A lone tryptophan sits on a strand of the target, a bacterial antibiotic biosynthesis monooxygenase, beside a helix and a proline-rich loop. An antibody Fv is modelled against this surface. All structures and binding outcomes here are computational predictions; none comes from an assay.

Target: MAYAITHFWPGATQEQYEREIRALHPADGSLPLGQLFHAAGTTEGGIFIMAVHESQESWETFRDQVVIPMSAQVVDGFPAPPVERDVELFHVFPDHILGD

Starting design: VH: EVQLVESGAEVKKPGASVKVSCKASGYTFTEDNIHWVRQAPGQRLEWMGWINADTGGTKYSQKFQDRVTITRDTSASTAYMELSSLRSEDTAIYYCARSDTPTLEGGKVTYIEMFKYWGQGTLVTVSS VL: QSALTQPASVSGSPGQSITISCTGTSSKVGISFSVSWFQQHPGKAPKLMLYDSKNRPSGVSSRFSGSKSGNTASLTISGLQAEDEADYYCSSLGWGIAGVFGGGTKLTVL

Computed backbone of the complex, before any changes:
Amino acid sequence: MAYAITHFWPGATQEQYEREIRALHPADGSLPLGQLFHAAGTTEGGIFIMAVHESQESWETFRDQVVIPMSAQVVDGFPAPPVERDVELFHVFPDHILGD
Amino acid sequence: EVQLVESGAEVKKPGASVKVSCKASGYTFTEDNIHWVRQAPGQRLEWMGWINADTGGTKYSQKFQDRVTITRDTSASTAYMELSSLRSEDTAIYYCARSDTPTLEGGKVTYIEMFKYWGQGTLVTVSS
Amino acid sequence: QSALTQPASVSGSPGQSITISCTGTSSKVGISFSVSWFQQHPGKAPKLMLYDSKNRPSGVSSRFSGSKSGNTASLTISGLQAEDEADYYCSSLGWGIAGVFGGGTKLTVL
């Protein structure tokens, strides 16, 4: 069952986001294993990221094996921990975001 | 053999600053990060921050970010930690430590020996 | 910054096996559960005993082993010896923090 995560990164800038993504995502621009969707944007007070994973387990595996270890090593990355909200999805439209 | 050798013990008054050095040998200094970890008497280990020895970039614990500065001199293979506005609760042993830089293989991090090598520790005493 | 809970003390007799636990607190976010274990004798710097929950660095006795189940990591010392008497710390990574340390466990060998 698809699983969504949102992160609000207080005080973060687009440059900090780009440094984080270079450490966390494949260099060829594809999504990490198990991630179906990724969007990021500027919002009041920082950067907002939303992502969808194939499952809660897919997200937790990525978080524990990649995001936390690699983000800890990013020079001039995000300045503070995120505010996280996770969502068990019951509807995705358009459906092709889940496909492939 | 890998060694981290720290500067000698310091006695400081409240409000002063202290700068502890950590000289590395036995490896290529720019290959790994240097971390600073302190331990007050009878207390747990507490991570303060790290420096990438190659780029000079730093990351600090939120608790210390307004008072700590970590630097390095690549020509001397030495990292430094400076803590300002000292208080009595800053009395502790200050360790430098080396950790592997994590890498991704197959989409996950592997081969991390965090804090494998430690300096001998530098006692900093803050008393009035 | 203590998201890792350890018992304050454990004890054992020479030759026994003992286990020290390290449990992530109820935080849903921010702590990896791939832990490291450190041994610290009085007046000495910590020594890395295990990394990535179960891997031994070169030079660490096979009497030290590790495991992980859910949010709990365990350090097991078999064939307990007097020199094993020390403090033991688990550590993990957190959001923007390269070292989250547990409170430590004092091991006494009776």

Numbering runs sequentially along each chain. Binder residues are marked VH or VL; all others are the target's. Initially, VL Trp95 nestles against that tryptophan, Trp9, and its neighbours. CDR-H3 lies along the helix around Met70, and CDR-H2 meets its end near Gln73.

## Step 1: VH 55 and VL 29

Relative to the starting design, isoleucine in place of VH Thr55 and leucine in place of VL Val29 give a predicted equivalent binder. The isoleucine rests against Val75, which threonine only grazes, while VL 29 makes no lasting contact either way. Neither swap is kept.

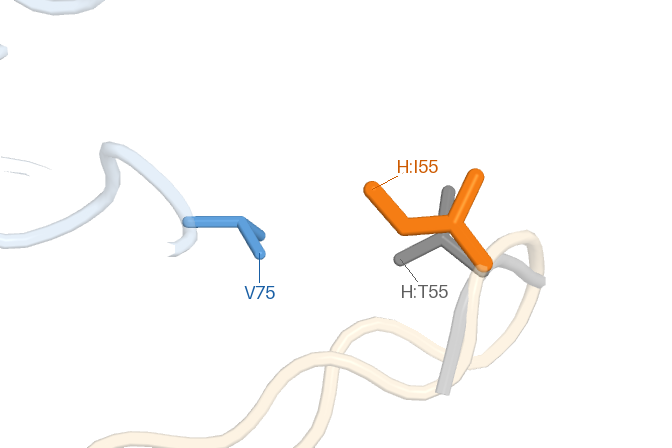
Isoleucine in place of VH Thr55 near Val75, with the old side chain gray, the new one orange and the target blue. Only one of the repeated predictions is pictured each time, with dashes for its possible hydrogen bonds; the discussion ignores those that don't recur across predictions.

## Step 2: VH 52 and 59

Next come threonine in place of VH Asn52 and arginine in place of VH Lys59. Predicted binding is essentially unaffected. Threonine just brushes Val75. Arginine keeps lysine's hydrogen bond to the Ser71 backbone and trades the one to Val74 for Phe78, suggesting that either long, positive side chain can serve. Both swaps are dropped.

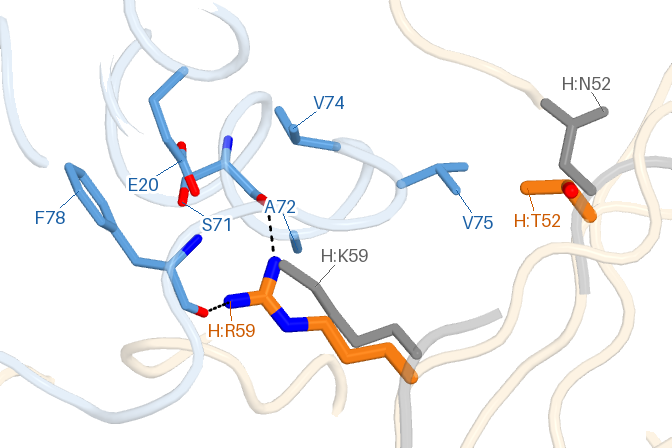
Threonine in place of VH Asn52 and arginine in place of VH Lys59, with Ser71, Val74, Val75 and Phe78.

## Step 3: VL 31

With valine in place of VL Ile31, predicted binding holds steady. Isoleucine only skims Asp64 and Ile68, so the shorter valine gives up little by losing them. The starting design remains the working design.

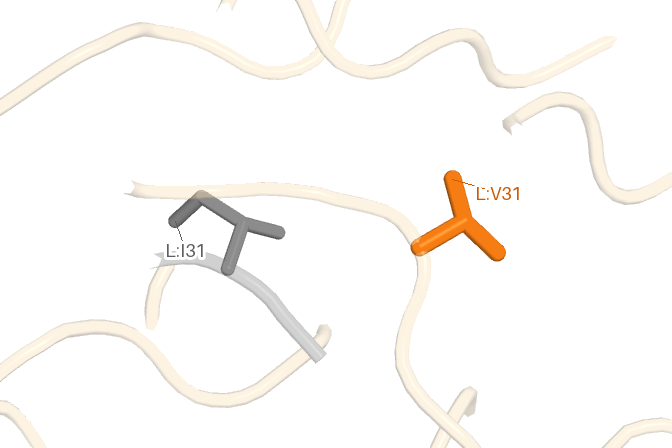
Valine in place of VL Ile31, with the old binder laid onto the new pose.

## Step 4: VL 96

Judged against the working design, glutamine in place of VL Gly96 confers much better predicted binding. Glycine makes no steady contact, whereas glutamine reaches Trp9, Phe78, Ala80 and Pro81 and hydrogen-bonds to Ser71. It seems to fill a vacant, largely nonpolar recess while finding a partner for its amide. VH also gains contacts with Val74, Val75 and Pro81, though VH Asn33 loses its hydrogen bond to Gln73. The swap is carried forward.

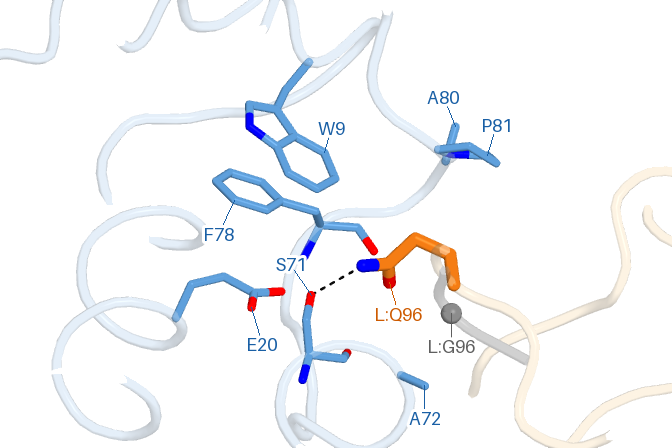
Glutamine in place of VL Gly96, among Trp9, Ser71, Phe78, Ala80 and Pro81.

## Step 5: VL 33

The variant with leucine in place of VL Phe33 looks neither better nor worse in the prediction. Phenylalanine touches Asp64, Gln65 and Pro69 and shares a backbone hydrogen bond with Asp64. Leucine retains only the packing against Asp64, so the rest appears dispensable. Phenylalanine stays.

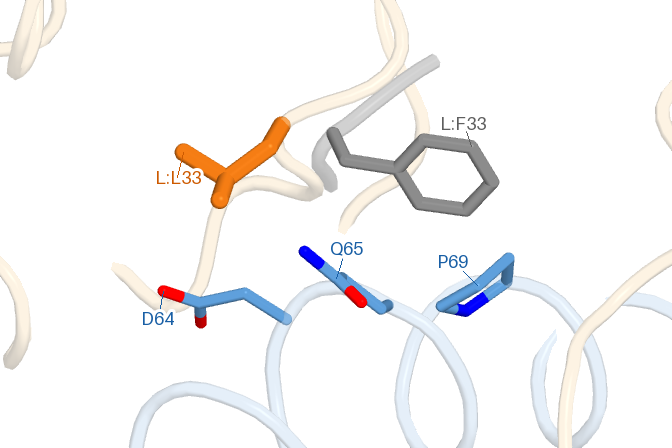
Leucine in place of VL Phe33, beside Asp64, Gln65 and Pro69.

## Step 6: VH 102

Asparagine in place of VH Pro102 makes a far poorer predicted binder than the working design. Proline's ring lies against Met70 and Gln73, while asparagine holds no contact. VH Leu104 also loses Leu24 and Val66. Because proline restricts the backbone, it probably shapes CDR-H3 as well as supplying nonpolar surface. It stays.

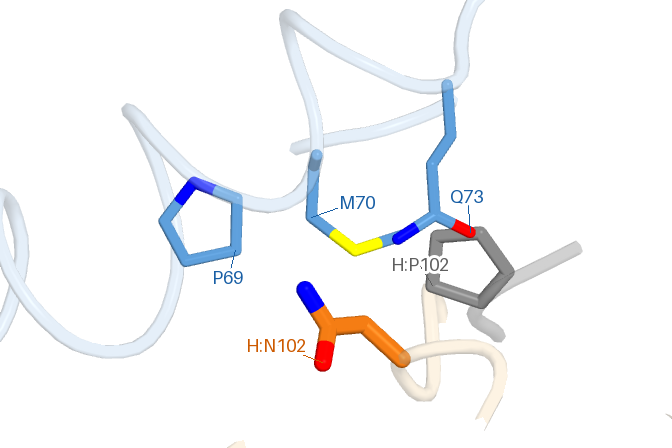
Asparagine in place of VH Pro102, near Met70 and Gln73.

## Step 7: VL 93

Here the swap is isoleucine in place of VL Leu93, and predicted binding is enhanced. Leucine touches Pro69 alone; isoleucine, branching closer to the backbone, covers Ile68 too. The two are isomers, so the gain plausibly reflects a better fit to the helix. VH Leu104 also picks up Met70, and VL Ser32 picks up Pro69. Isoleucine joins the working design.

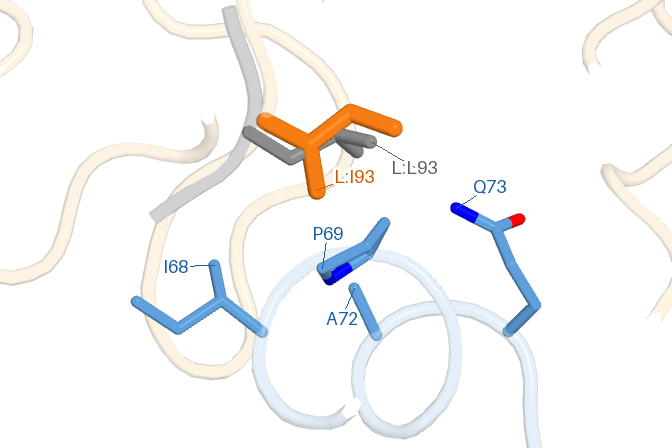
Isoleucine in place of VL Leu93, beside Ile68 and Pro69.

## Step 8: VL 30

With valine in place of VL Gly30, predicted binding deteriorates. Glycine's faint contact with Ile68 vanishes, VL Ser32 leaves Pro69, and VH Val109 trades packing against Val66 for a backbone hydrogen bond with Gln65. A branched side chain may disturb the shape of CDR-L1. Glycine is retained.

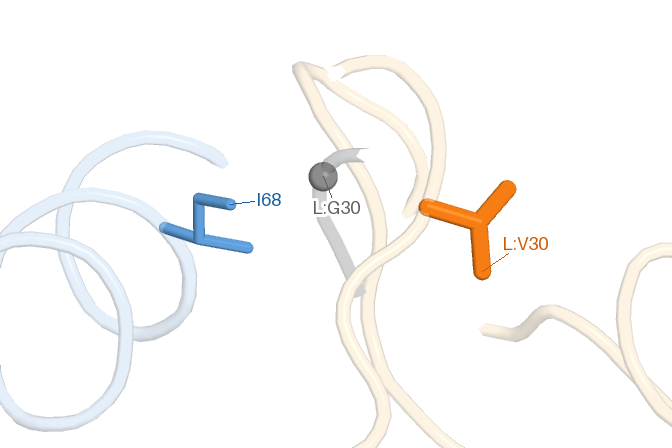
Valine in place of VL Gly30, near Ile68.

## Step 9: VH 50 and VL 31

Together, leucine in place of VH Trp50 and valine in place of VL Ile31 confer improved predicted binding. Tryptophan hydrogen-bonds to the Ala72 backbone and touches Gln73, Val74 and Val75; leucine keeps only Gln73. However, VH Thr58 gains two backbone hydrogen bonds with Asp76, and VH Lys59 forms a salt bridge with Glu20. Removing the bulky ring may let CDR-H2 settle against the target's loop.

VL Val31 again makes no steady contact. Its neutral showing in step 3 points toward the leucine, although that was in an earlier design. Both swaps are kept.

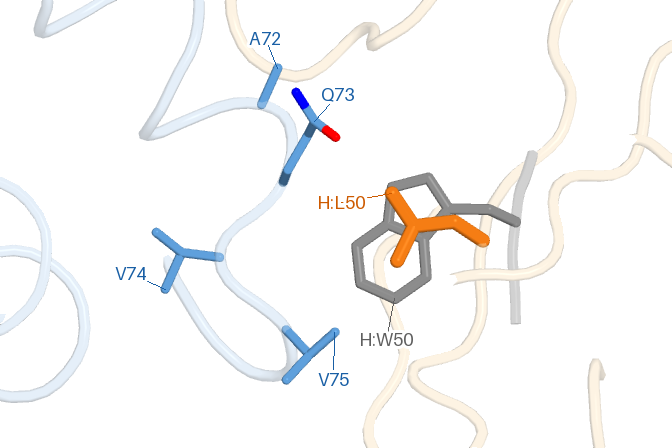
Leucine in place of VH Trp50, with Ala72, Gln73, Val74 and Val75.

## Step 10: VH 57

The variant with alanine in place of VH Gly57 looks like a much worse binder in the model. Glycine sits lightly against Val75 and Asp76. Alanine presses on Val75, but both VH Thr58 hydrogen bonds and the VH Lys59 salt bridge disappear. Even a methyl group seems to upset this close approach, so glycine stays.

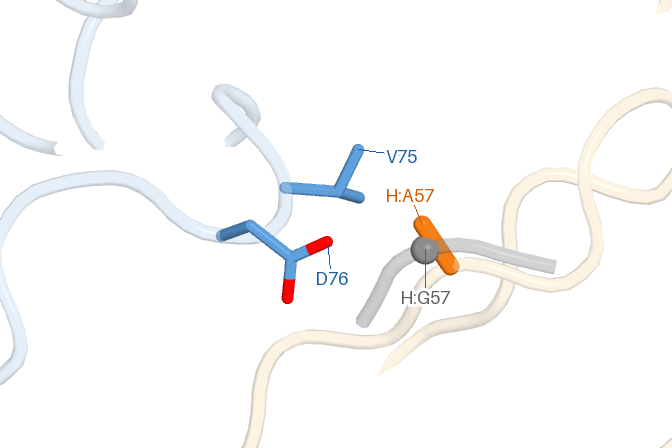
Alanine in place of VH Gly57, beside Val75 and Asp76.

## Step 11: VL 27

Aspartate in place of VL Ser27 yields a predicted equivalent of the working design. Serine hardly reaches Arg63, and aspartate, despite its complementary charge, forms no steady contact. The swap is set aside.

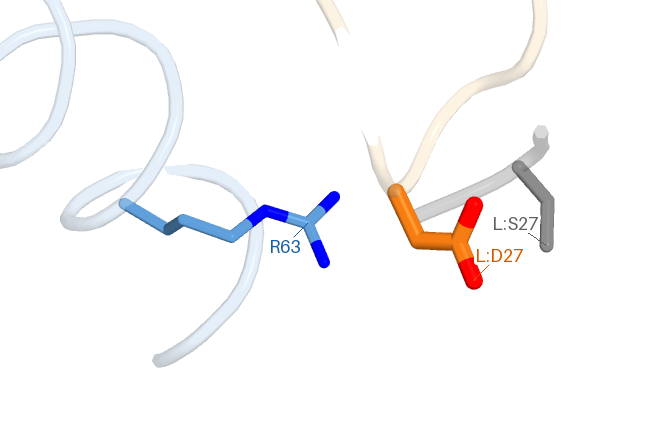
Aspartate in place of VL Ser27, near Arg63.

## Step 12: VH 57

Now arginine is examined in place of VH Gly57. Predicted binding is diminished. Unlike glycine, arginine leans firmly on Val75 and Asp76 and forms a salt bridge with the latter, but it also nears the like-charged Arg19. One VH Thr58 hydrogen bond and the bridge to Glu20 are lost. The new ion pair may partly offset the cost of a side chain here, but glycine remains.

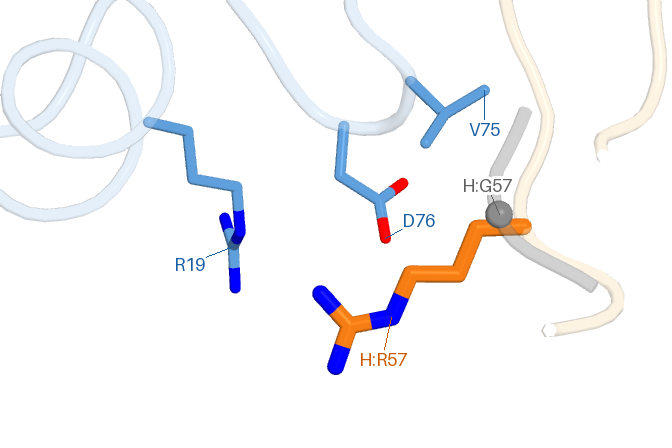
Arginine in place of VH Gly57, with Arg19, Val75 and Asp76.

## Step 13: VH 57

With aspartate in place of VH Gly57, predicted binding falls sharply. Aspartate contacts Val75 and Asp76, bringing two negative charges together. Again a VH Thr58 hydrogen bond and the Glu20 bridge go. Repulsion may contribute, but neutral alanine also fares very poorly, so the shared problem is probably space or backbone geometry. The swap is discarded.

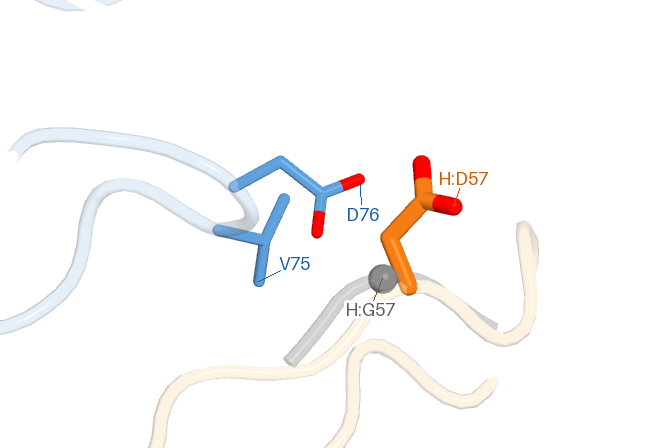
Aspartate in place of VH Gly57, beside Val75 and Asp76.

## Step 14: VH 104

Against the working design, glycine in place of VH Leu104 confers greatly diminished predicted binding. Leucine covers the hydrophobic pair Leu24 and Val66, whereas glycine only grazes Arg22 and Ala23. CDR-H2 also loses its hydrogen bonds to Asp76 and its bridge to Glu20, suggesting that this leucine steadies the whole pose. It stays.

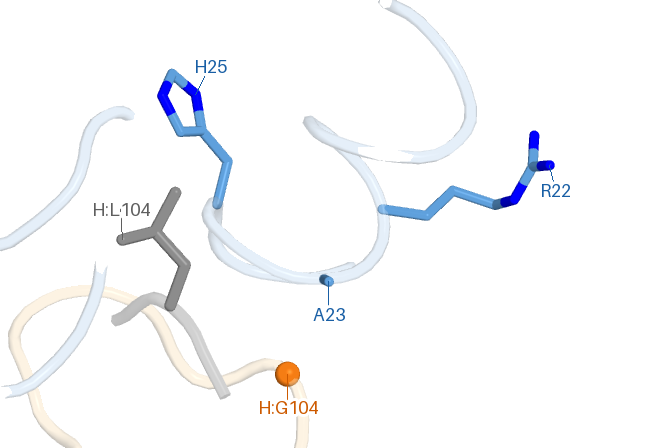
Glycine in place of VH Leu104 near Arg22, Ala23 and His25, with the old binder laid onto the new pose.

## Step 15: VL 96

The variant with valine in place of VL Gln96 looks like a worse predicted binder. Valine still meets Phe78, Ala80 and Pro81, but misses Trp9 and cannot hydrogen-bond to Ser71 through its side chain. VH Lys59 loses Glu20 and Phe78, and new VH contacts with Gln73 apparently do not compensate. The recess seems to reward length and a polar tip, so glutamine is retained.

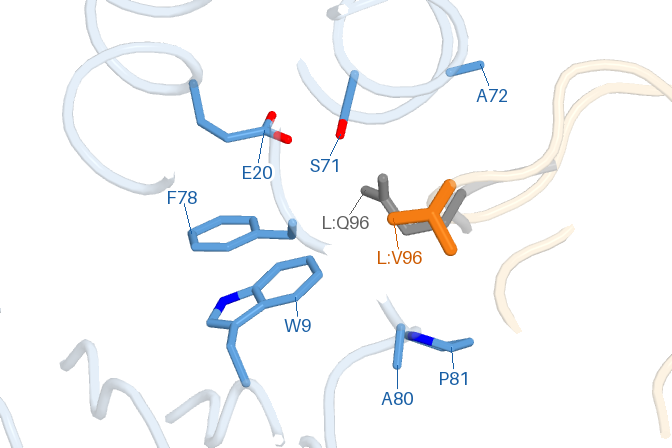
Valine in place of VL Gln96, among Trp9, Ser71, Phe78, Ala80 and Pro81.

## Step 16: VH 108

Asparagine in place of VH Lys108 leaves predicted binding about level with the working design. Both side chains merely brush Gln65, so charge probably matters little here. Lysine stays.

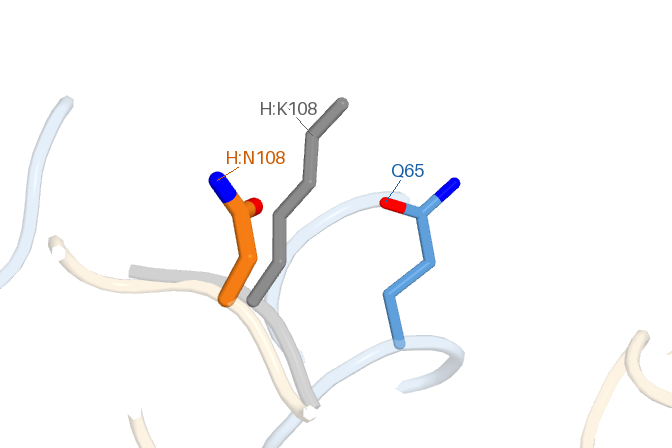
Asparagine in place of VH Lys108, near Gln65.

## Step 17: VL 28

Here aspartate is tried in place of VL Lys28, and predicted binding is essentially unaffected. Lysine's salt bridge with Asp86 disappears, and aspartate finds no partner. The bridge may be worth little, or new hydrogen bonds from VH Asn33 and VH His35 to Gln73 may mask its loss; the contacts do not settle which. The swap is not kept.

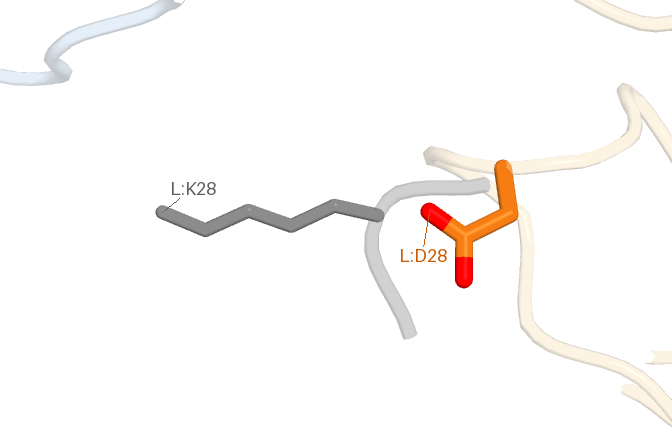
Aspartate in place of VL Lys28, with the old binder laid onto the new pose.

## The resulting design

The best design is the one from step 9, carrying VH Leu50 with VL Val31, Ile93 and Gln96. It is predicted to bind far better than the start, with a confidently modelled interface.

Its sequence: VH: EVQLVESGAEVKKPGASVKVSCKASGYTFTEDNIHWVRQAPGQRLEWMGLINADTGGTKYSQKFQDRVTITRDTSASTAYMELSSLRSEDTAIYYCARSDTPTLEGGKVTYIEMFKYWGQGTLVTVSS VL: QSALTQPASVSGSPGQSITISCTGTSSKVGVSFSVSWFQQHPGKAPKLMLYDSKNRPSGVSSRFSGSKSGNTASLTISGLQAEDEADYYCSSIGWQIAGVFGGGTKLTVL

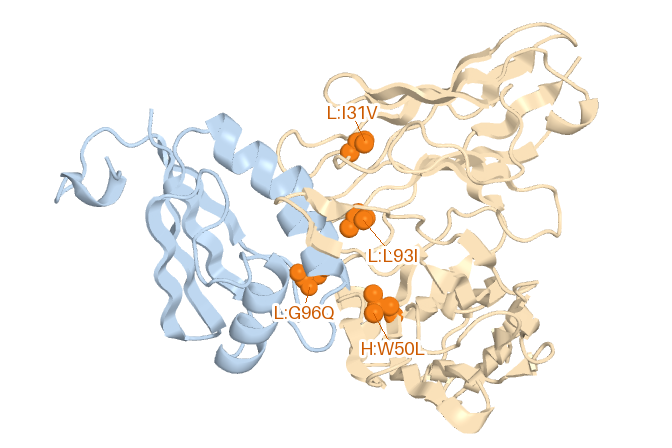
The whole final complex, with the target pale blue, the binder pale orange and side chains that differ from the start as orange spheres.

## What this target wants

The predictions favor filling the recess around Trp9, Phe78 and Pro81 with a long, polar-tipped glutamine at VL 96 that also reaches Ser71. Beside it, VL Trp95 makes broad contact, though it is never varied. Along the helix they favor well-fitted nonpolar side chains: isoleucine at VL 93 against Ile68 and Pro69, proline at VH 102 against Met70 and Gln73, and leucine at VH 104 across Leu24 and Val66.

At the target's loop they favor leaving room. Glycine at VH 57, probably helped by leucine at VH 50, appears to let VH Thr58 bond with Asp76 and VH Lys59 pair with Glu20.

The swaps to avoid, on these predictions, are those that add a side chain at VH 57 or VL 30, shorten VL 96, or remove the nonpolar groups at VH 102 and 104. Changing peripheral charges at VL 27, VL 28 or VH 108 makes little predicted difference.